# Mutating a minibinder against an antibiotic biosynthesis monooxygenase

The starting design, a 79-residue minibinder, sits against an alphaproteobacterial antibiotic biosynthesis monooxygenase.

Target sequence: MIDETPSSGPILRMFQVRTKPGRAAELIGKFGVTSAKVVRGHPGNQGYFYGYGVGSNEDYVVFTSVWRDLEAVKARFGDAWRESFLPPGYEDLIEDCSIHHIDVGSGWHVDLARDI

Starting binder: DDDLDEIALILLILLLAVLFMESADEFVFEFEFNNDKSLTVSIVIDGDKITIDVSSDSGDYTFDAELNPDEKRVRLRRR

Predicted complex (target, then binder):
Amino acid sequence: MIDETPSSGPILRMFQVRTKPGRAAELIGKFGVTSAKVVRGHPGNQGYFYGYGVGSNEDYVVFTSVWRDLEAVKARFGDAWRESFLPPGYEDLIEDCSIHHIDVGSGWHVDLARDI
Amino acid sequence: DDDLDEIALILLILLLAVLFMESADEFVFEFEFNNDKSLTVSIVIDGDKITIDVSSDSGDYTFDAELNPDEKRVRLRRR
Repeated sequence: MIDETPSSGPILRMFQVRTKPGRAAELIGKFGVTSAKVVRGHPGNQGYFYGYGVGSNEDYVVFTSVWRDLEAVKARFGDAWRESFLPPGYEDLIEDCSIHHIDVGSGWHVDLARDI
Repeated sequence: DDDLDEIALILLILLLAVLFMESADEFVFEFEFNNDKSLTVSIVIDGDKITIDVSSDSGDYTFDAELNPDEKRVRLRRR
């Protein structure tokens, strides 16, 4: 530990939501404006993306921000970084939510097969 | 070549995001990136089978994915 950098990143900060019935489109709209402003432009932020389920998953939405390392996450969200950050009005749309942090660079590997 | 590597990283990030969703065995997501890239990514998980469709300005791609959680590895195979 002392002789190694603990994280190579990127870190995904994944905000996962099951909305109240019929409220997913409204929350997706807020993701593109309000949640985007929470992360865009802050030190170490490398981008964000968001999406929604379709069909049987129509009430599920996700907002994921990408960070250089965990220290960048802590710098943005403070001591409460392990908790969901809910801008005003989000609680009214949400049935359940969770927050997860995933270290893609040091924990997971991707192999892209170029030929069959 | 660099475009395919970037797409592979984006797809890994999306797959990991989807894998931590608590939902039914089958679902479809469409993702939209808010960078200079216009990508739409649809991920369908049906049991052990994962299919990823990417729609971009430079073309459309379909991948099959094999997930090995114990080894923390994803193999993407382009159709």

The binder's helix lies on a hydrophobic target surface that includes Phe49 and Trp108. Its first strand pairs with target Tyr50 to Val54, and its last with target His109 to Ala113. All structures and binding outcomes here are computed, not measured. Each trial mutates the reference, the best binder so far.

## Leu12 to Phe, Phe27 to Thr

If Leu12 to Phe and Phe27 to Thr are applied, predicted binding goes down. Helix residue Leu12 rests on target Val104, Trp108 and Val110, while Phe27, in the first strand, only grazes target Asn57. The variant has no reliable placement, so crowding by the larger ring at position 12 is only a guess.

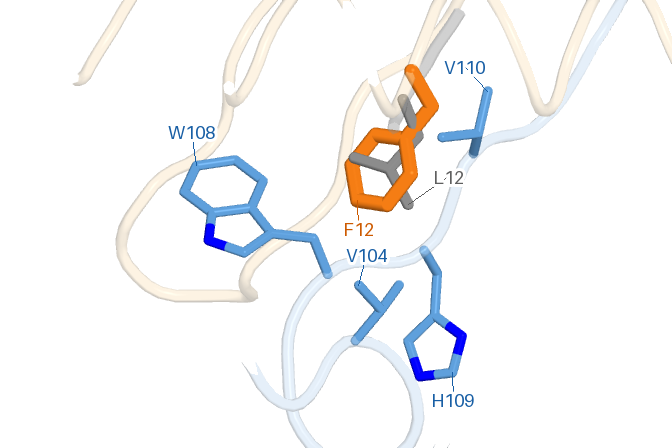
Binder Leu12 (gray) to Phe (orange), with target Val104, Trp108, His109 and Val110 in blue. In every panel, a dashed line is a polar contact in that particular model; the text follows the consensus of the predictions, so the two can differ.

## Glu22 to Phe, Glu30 to Asp

If Glu22 to Phe and Glu30 to Asp are introduced, the predicted verdict is impairment. Loop residue Glu22 has no stable target contact, but strand residue Glu30 hydrogen-bonds to target Tyr52. Aspartate's low strand propensity may hurt, although no dependable pose emerges to confirm it.

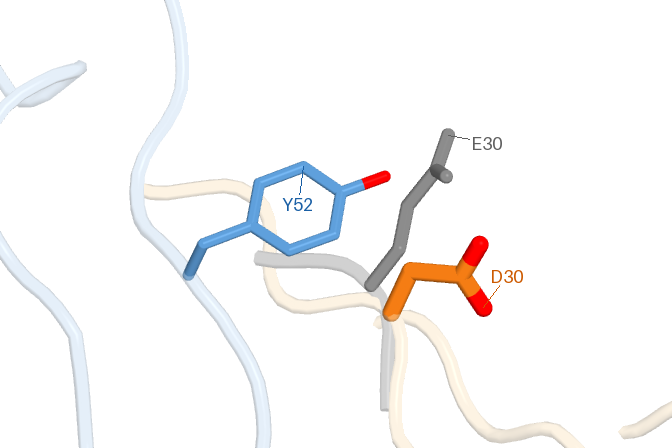
Binder Glu30 to Asp, with target Tyr52.

## Asn35 to Asp, Lys72 to Arg

With Asn35 to Asp and Lys72 to Arg in place, the binder roughly matches the reference in predicted binding. Loop residue Asp35 adds a salt bridge to target Arg40 and a hydrogen bond to target Tyr48, without evident benefit. Arg72 repeats lysine's packing on target Gly107 and Trp108. Neither mutation is kept.

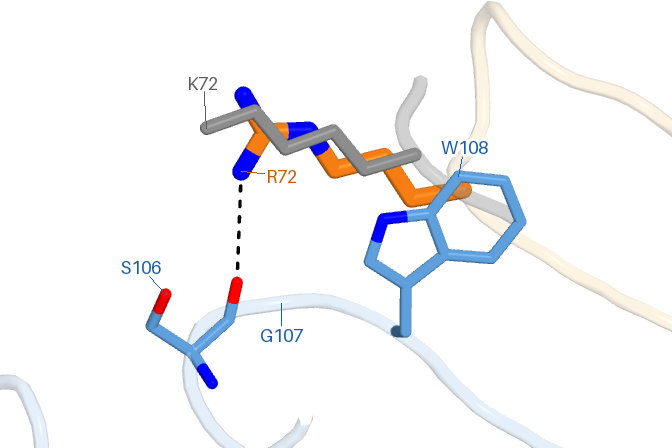
Binder Lys72 to Arg, with target Ser106, Gly107 and Trp108.

## Ala8 to Val, Phe27 to Arg

The verdict on Ala8 to Val and Phe27 to Arg is reduced predicted binding. Ala8 sits against target Leu112, and branched valine generally suits a helix less well. However, this second nonaromatic replacement of Phe27 again leaves the pose uncertain, so either mutation could be responsible.

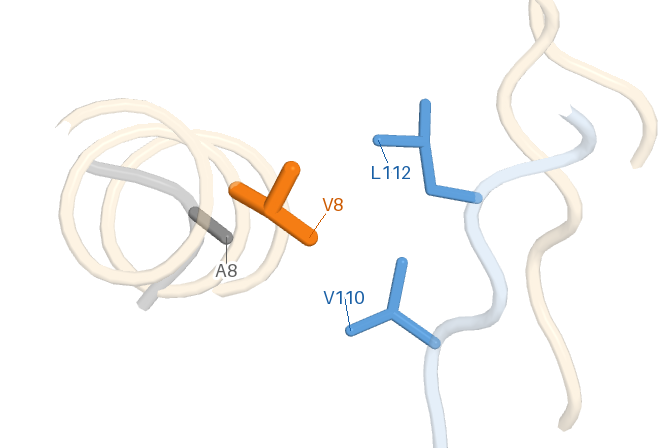
Binder Ala8 to Val, with target Val110 and Leu112.

## Asp1 to Glu, Leu16 to Ile

If Asp1 to Glu and Leu16 to Ile are applied, predicted binding goes up. Position 1 loses a marginal contact with target Arg114. In the helix, Ile16 keeps target Trp108 and trades target Ile102 for Leu12 and Val104, while binder Leu19 also reaches that tryptophan. A better hydrophobic fit is plausible, though not isolated. Both mutations enter the reference.

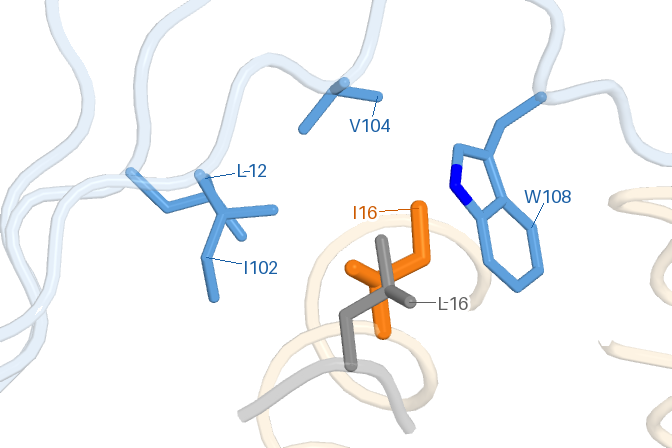
Binder Leu16 to Ile, with target Leu12, Ile102, Val104 and Trp108.

## Met21 to Gln, Arg78 to Ala

If Met21 to Gln and Arg78 to Ala are introduced, binding is expected to suffer. Met21, just past the helix, lies against target Gln16 and Val62, whereas Arg78 only brushes target Ala113. Polar glutamine may suit the valine poorly, but the variant's placement is too uncertain to tell.

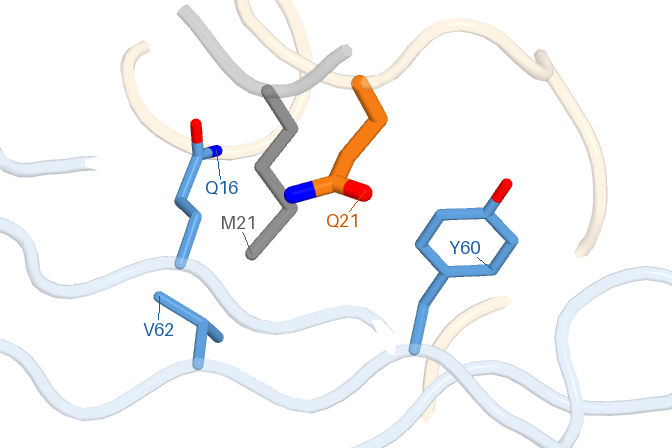
Binder Met21 to Gln, with target Gln16, Tyr60 and Val62.

## Leu4 to Phe, Glu30 to Ile

With Leu4 to Phe and Glu30 to Ile in place, the binder is predicted to outperform the reference. Phe4 loses leucine's faint contact with target Leu112. The pose shifts: Ile30 pairs with and packs against target Tyr50 instead of Tyr52, and binder Glu26 now pairs with target Val54. Isoleucine favors strands and offers the tyrosine a nonpolar surface, which may support this new register. Both mutations are carried forward.

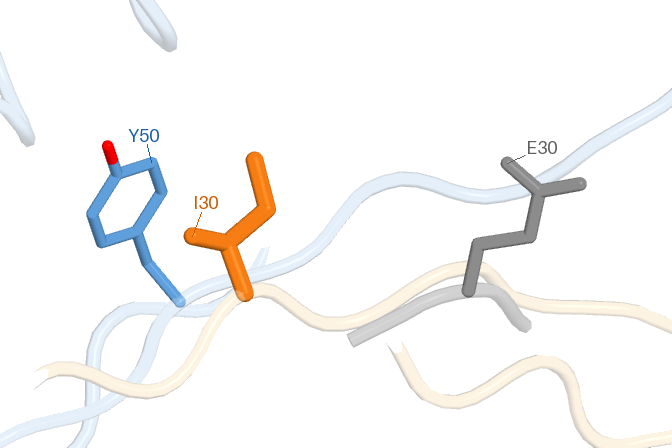
Binder Glu30 to Ile, with target Tyr50 and the old binder laid onto the new pose.

## Ile13 to Phe, Val28 to Ile

The verdict on Ile13 to Phe and Val28 to Ile is essentially unchanged predicted binding. In the helix, Phe13 keeps target Leu12 and Phe49 and adds Pro10, Val66 and Val104. Ile28 stays paired with target Tyr52 and also touches Val54. Losses elsewhere, including binder Glu22's backbone hydrogen bonds, may offset the extra packing. The reference stands.

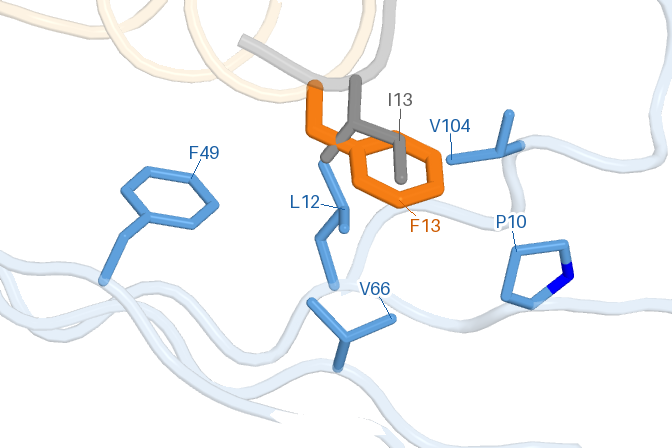
Binder Ile13 to Phe, with target Pro10, Leu12, Phe49, Val66 and Val104.

## Glu22 to Pro, Phe33 to Trp

If Glu22 to Pro and Phe33 to Trp are applied, predicted binding rises sharply. Pro22 gives up backbone hydrogen bonds to target Gln16 and Tyr60 but nestles against Asn57 and Tyr60, and may stiffen the loop between helix and strand. At that strand's far end, Trp33 packs against target Gln46, which phenylalanine hardly reached. Either could drive the gain, and both join the reference.

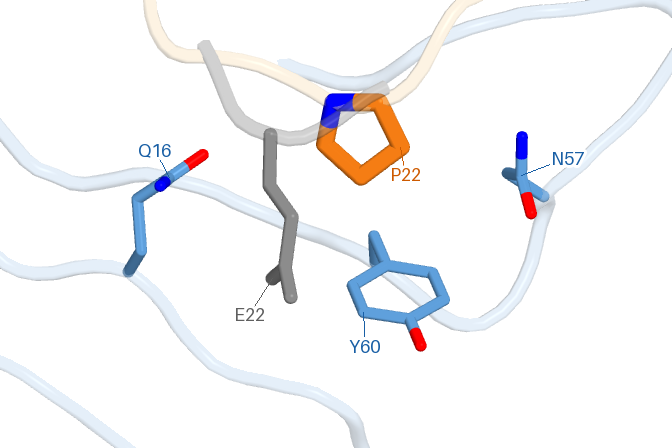
Binder Glu22 to Pro, with target Gln16, Asn57 and Tyr60.

## Phe4 to His, Arg73 to Lys

If Phe4 to His and Arg73 to Lys are introduced, the predicted verdict is no real change. Phe4 now rests on target Leu112; histidine preserves this and adds a hydrogen bond to target Arg114. Lys73, like arginine, only skims target Trp108 and His109. These positions appear tolerant, and neither mutation is kept.

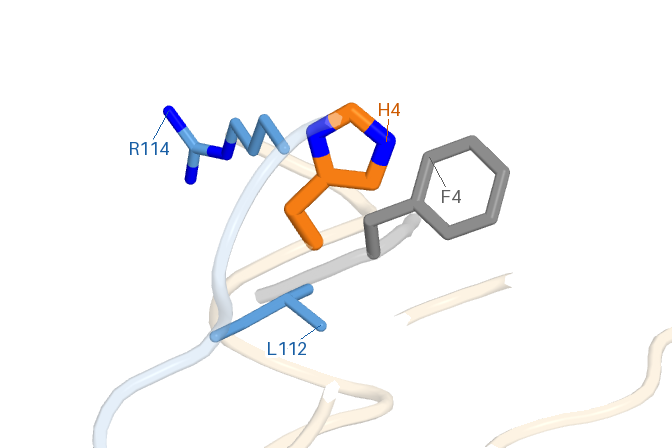
Binder Phe4 to His, with target Leu112 and Arg114.

## Ile13 to Asn, Asp25 to Asn

With Ile13 to Asn and Asp25 to Asn in place, the binder falls far below the reference in predicted binding. Asn13 retains target Leu12 but loses Phe49, placing a polar amide in a hydrophobic patch. At the start of the first strand, Asn25 loses aspartate's backbone pairing with target Val54. Both losses could matter.

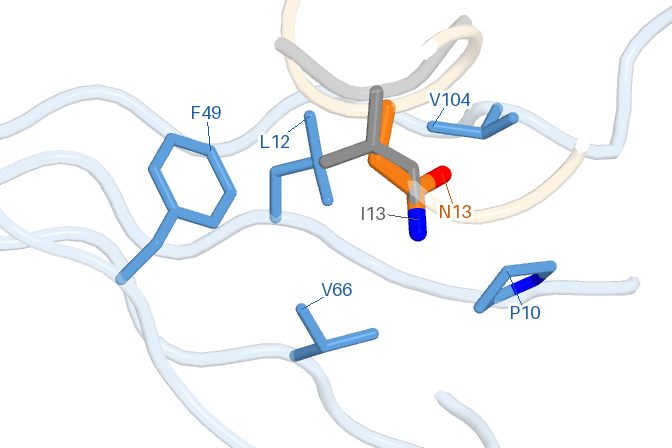
Binder Ile13 to Asn, with target Pro10, Leu12, Phe49, Val66 and Val104.

## Glu1 to Tyr, Asp25 to Phe

The verdict on Glu1 to Tyr and Asp25 to Phe is greatly reduced predicted binding. Uncharged Tyr1 cannot keep the salt bridge that Glu1 now forms with target Arg114, and Phe25 no longer pairs with target Val54. Since that pairing uses the backbone, aspartate may act indirectly, by shaping the entry to the strand.

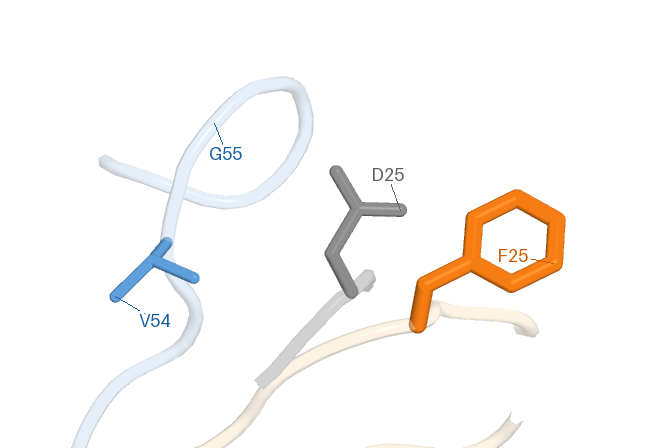
Binder Asp25 to Phe, with target Val54 and Gly55.

## Leu12 to Val, Arg79 to Val

If Leu12 to Val and Arg79 to Val are applied, predicted binding drops. The shorter Val12 keeps target Val110 but no longer reaches Trp108. Terminal Val79 gains only a glancing contact with target Asp115. Together with the phenylalanine trial, this suggests that leucine's size suits position 12, though both trials carry a second mutation.

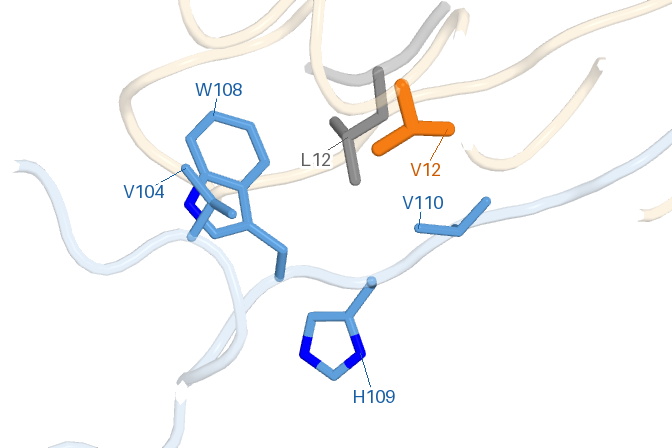
Binder Leu12 to Val, with target Val104, Trp108, His109 and Val110.

## Pro22 to Ser, Asp25 to Met

If Pro22 to Ser and Asp25 to Met are introduced, the predicted verdict is severe impairment. Ser22 loses proline's packing on target Asn57 and Tyr60 and only grazes Gln16. Met25 loses the pairing with target Val54. Every replacement of Asp25 accompanies a large decline, so proline's removal cannot be assigned the blame alone.

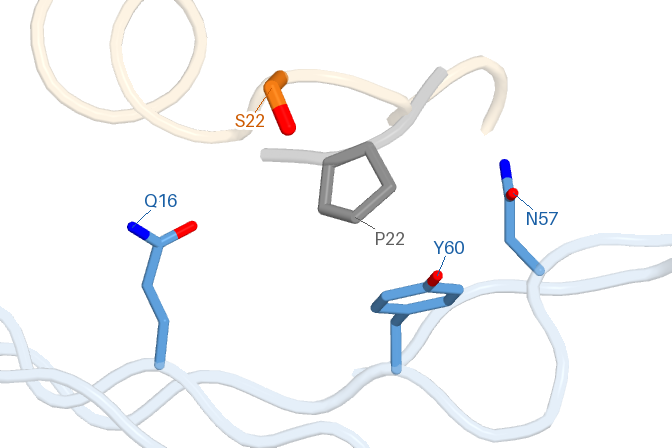
Binder Pro22 to Ser, with target Gln16, Asn57 and Tyr60.

## Phe27 to Tyr, Phe31 to Val

With Phe27 to Tyr and Phe31 to Val in place, the binder is predicted to stay about level with the reference. Both strand positions keep their partners: Tyr27 covers target Gly53, and the smaller Val31 still meets target Phe49. Binder Asp25's pairing with target Val54 disappears here too, so that bond alone is unlikely to explain the earlier declines. Neither mutation is kept.

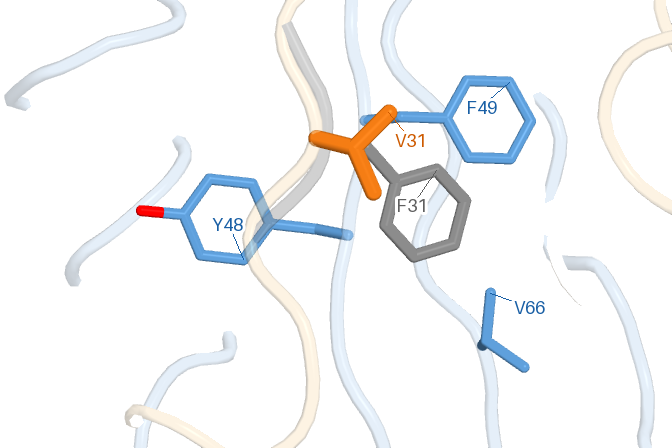
Binder Phe31 to Val, with target Tyr48, Phe49 and Val66.

## Ile13 to Val, Ile30 to Met

The verdict on Ile13 to Val and Ile30 to Met is weaker predicted binding. Val13 still touches target Leu12 and Phe49, and Met30 keeps target Tyr50, so their contacts do not explain the decline. Elsewhere, binder Ala17 and Met21 lose target Met14, perhaps reflecting looser seating of the helix.

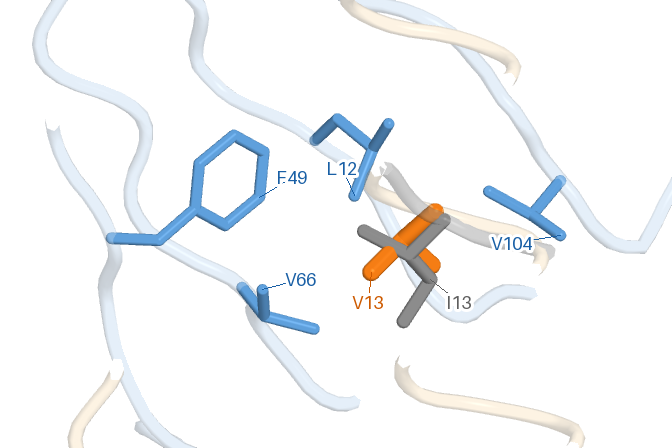
Binder Ile13 to Val, with target Leu12, Phe49, Val66 and Val104.

## The final design and what the target favors

The best design carries Asp1 to Glu, Leu4 to Phe, Leu16 to Ile, Glu22 to Pro, Glu30 to Ile and Phe33 to Trp. Its predicted binding is far better than the starting design's, and its interface is modelled with confidence.

Final binder: EDDFDEIALILLILLIAVLFMPSADEFVFIFEWNNDKSLTVSIVIDGDKITIDVSSDSGDYTFDAELNPDEKRVRLRRR

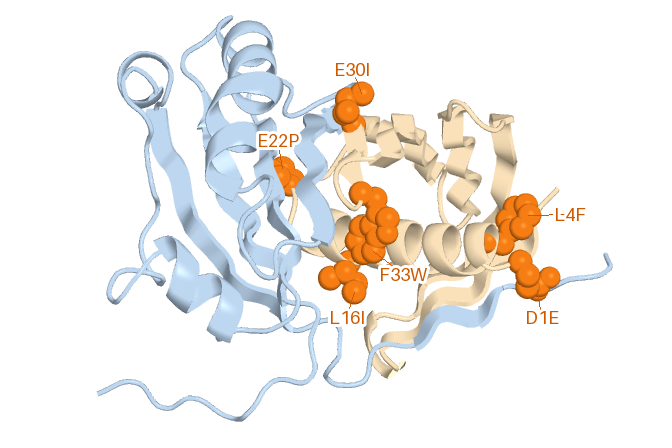
The final complex, with the target pale blue, the binder pale orange and the side chains that differ from the start as orange spheres.

The predictions favor a hydrophobic helix flanked by two strands that pair with the target's backbone. On the binder's helix, they favor leucine at 12 and isoleucine at 16 against target Trp108, and isoleucine or phenylalanine at 13 against target Leu12 and Phe49. In the following loop and strand, they favor Met21, Pro22 against target Tyr60, Asp25, an aromatic ring at 27, Ile30 against target Tyr50 and Trp33 against target Gln46. Binder Lys72, Val74 and Leu76 hold the other edge, along target His109 to Ala113.

Because the mutations come in pairs, each preference is an inference. The predictions argue against replacing binder Asp25, resizing Leu12, shrinking Ile13, or putting a polar amide at 13 or 21. Extra polar contacts at the rim, to target Arg40 or Arg114, bring no clear predicted gain.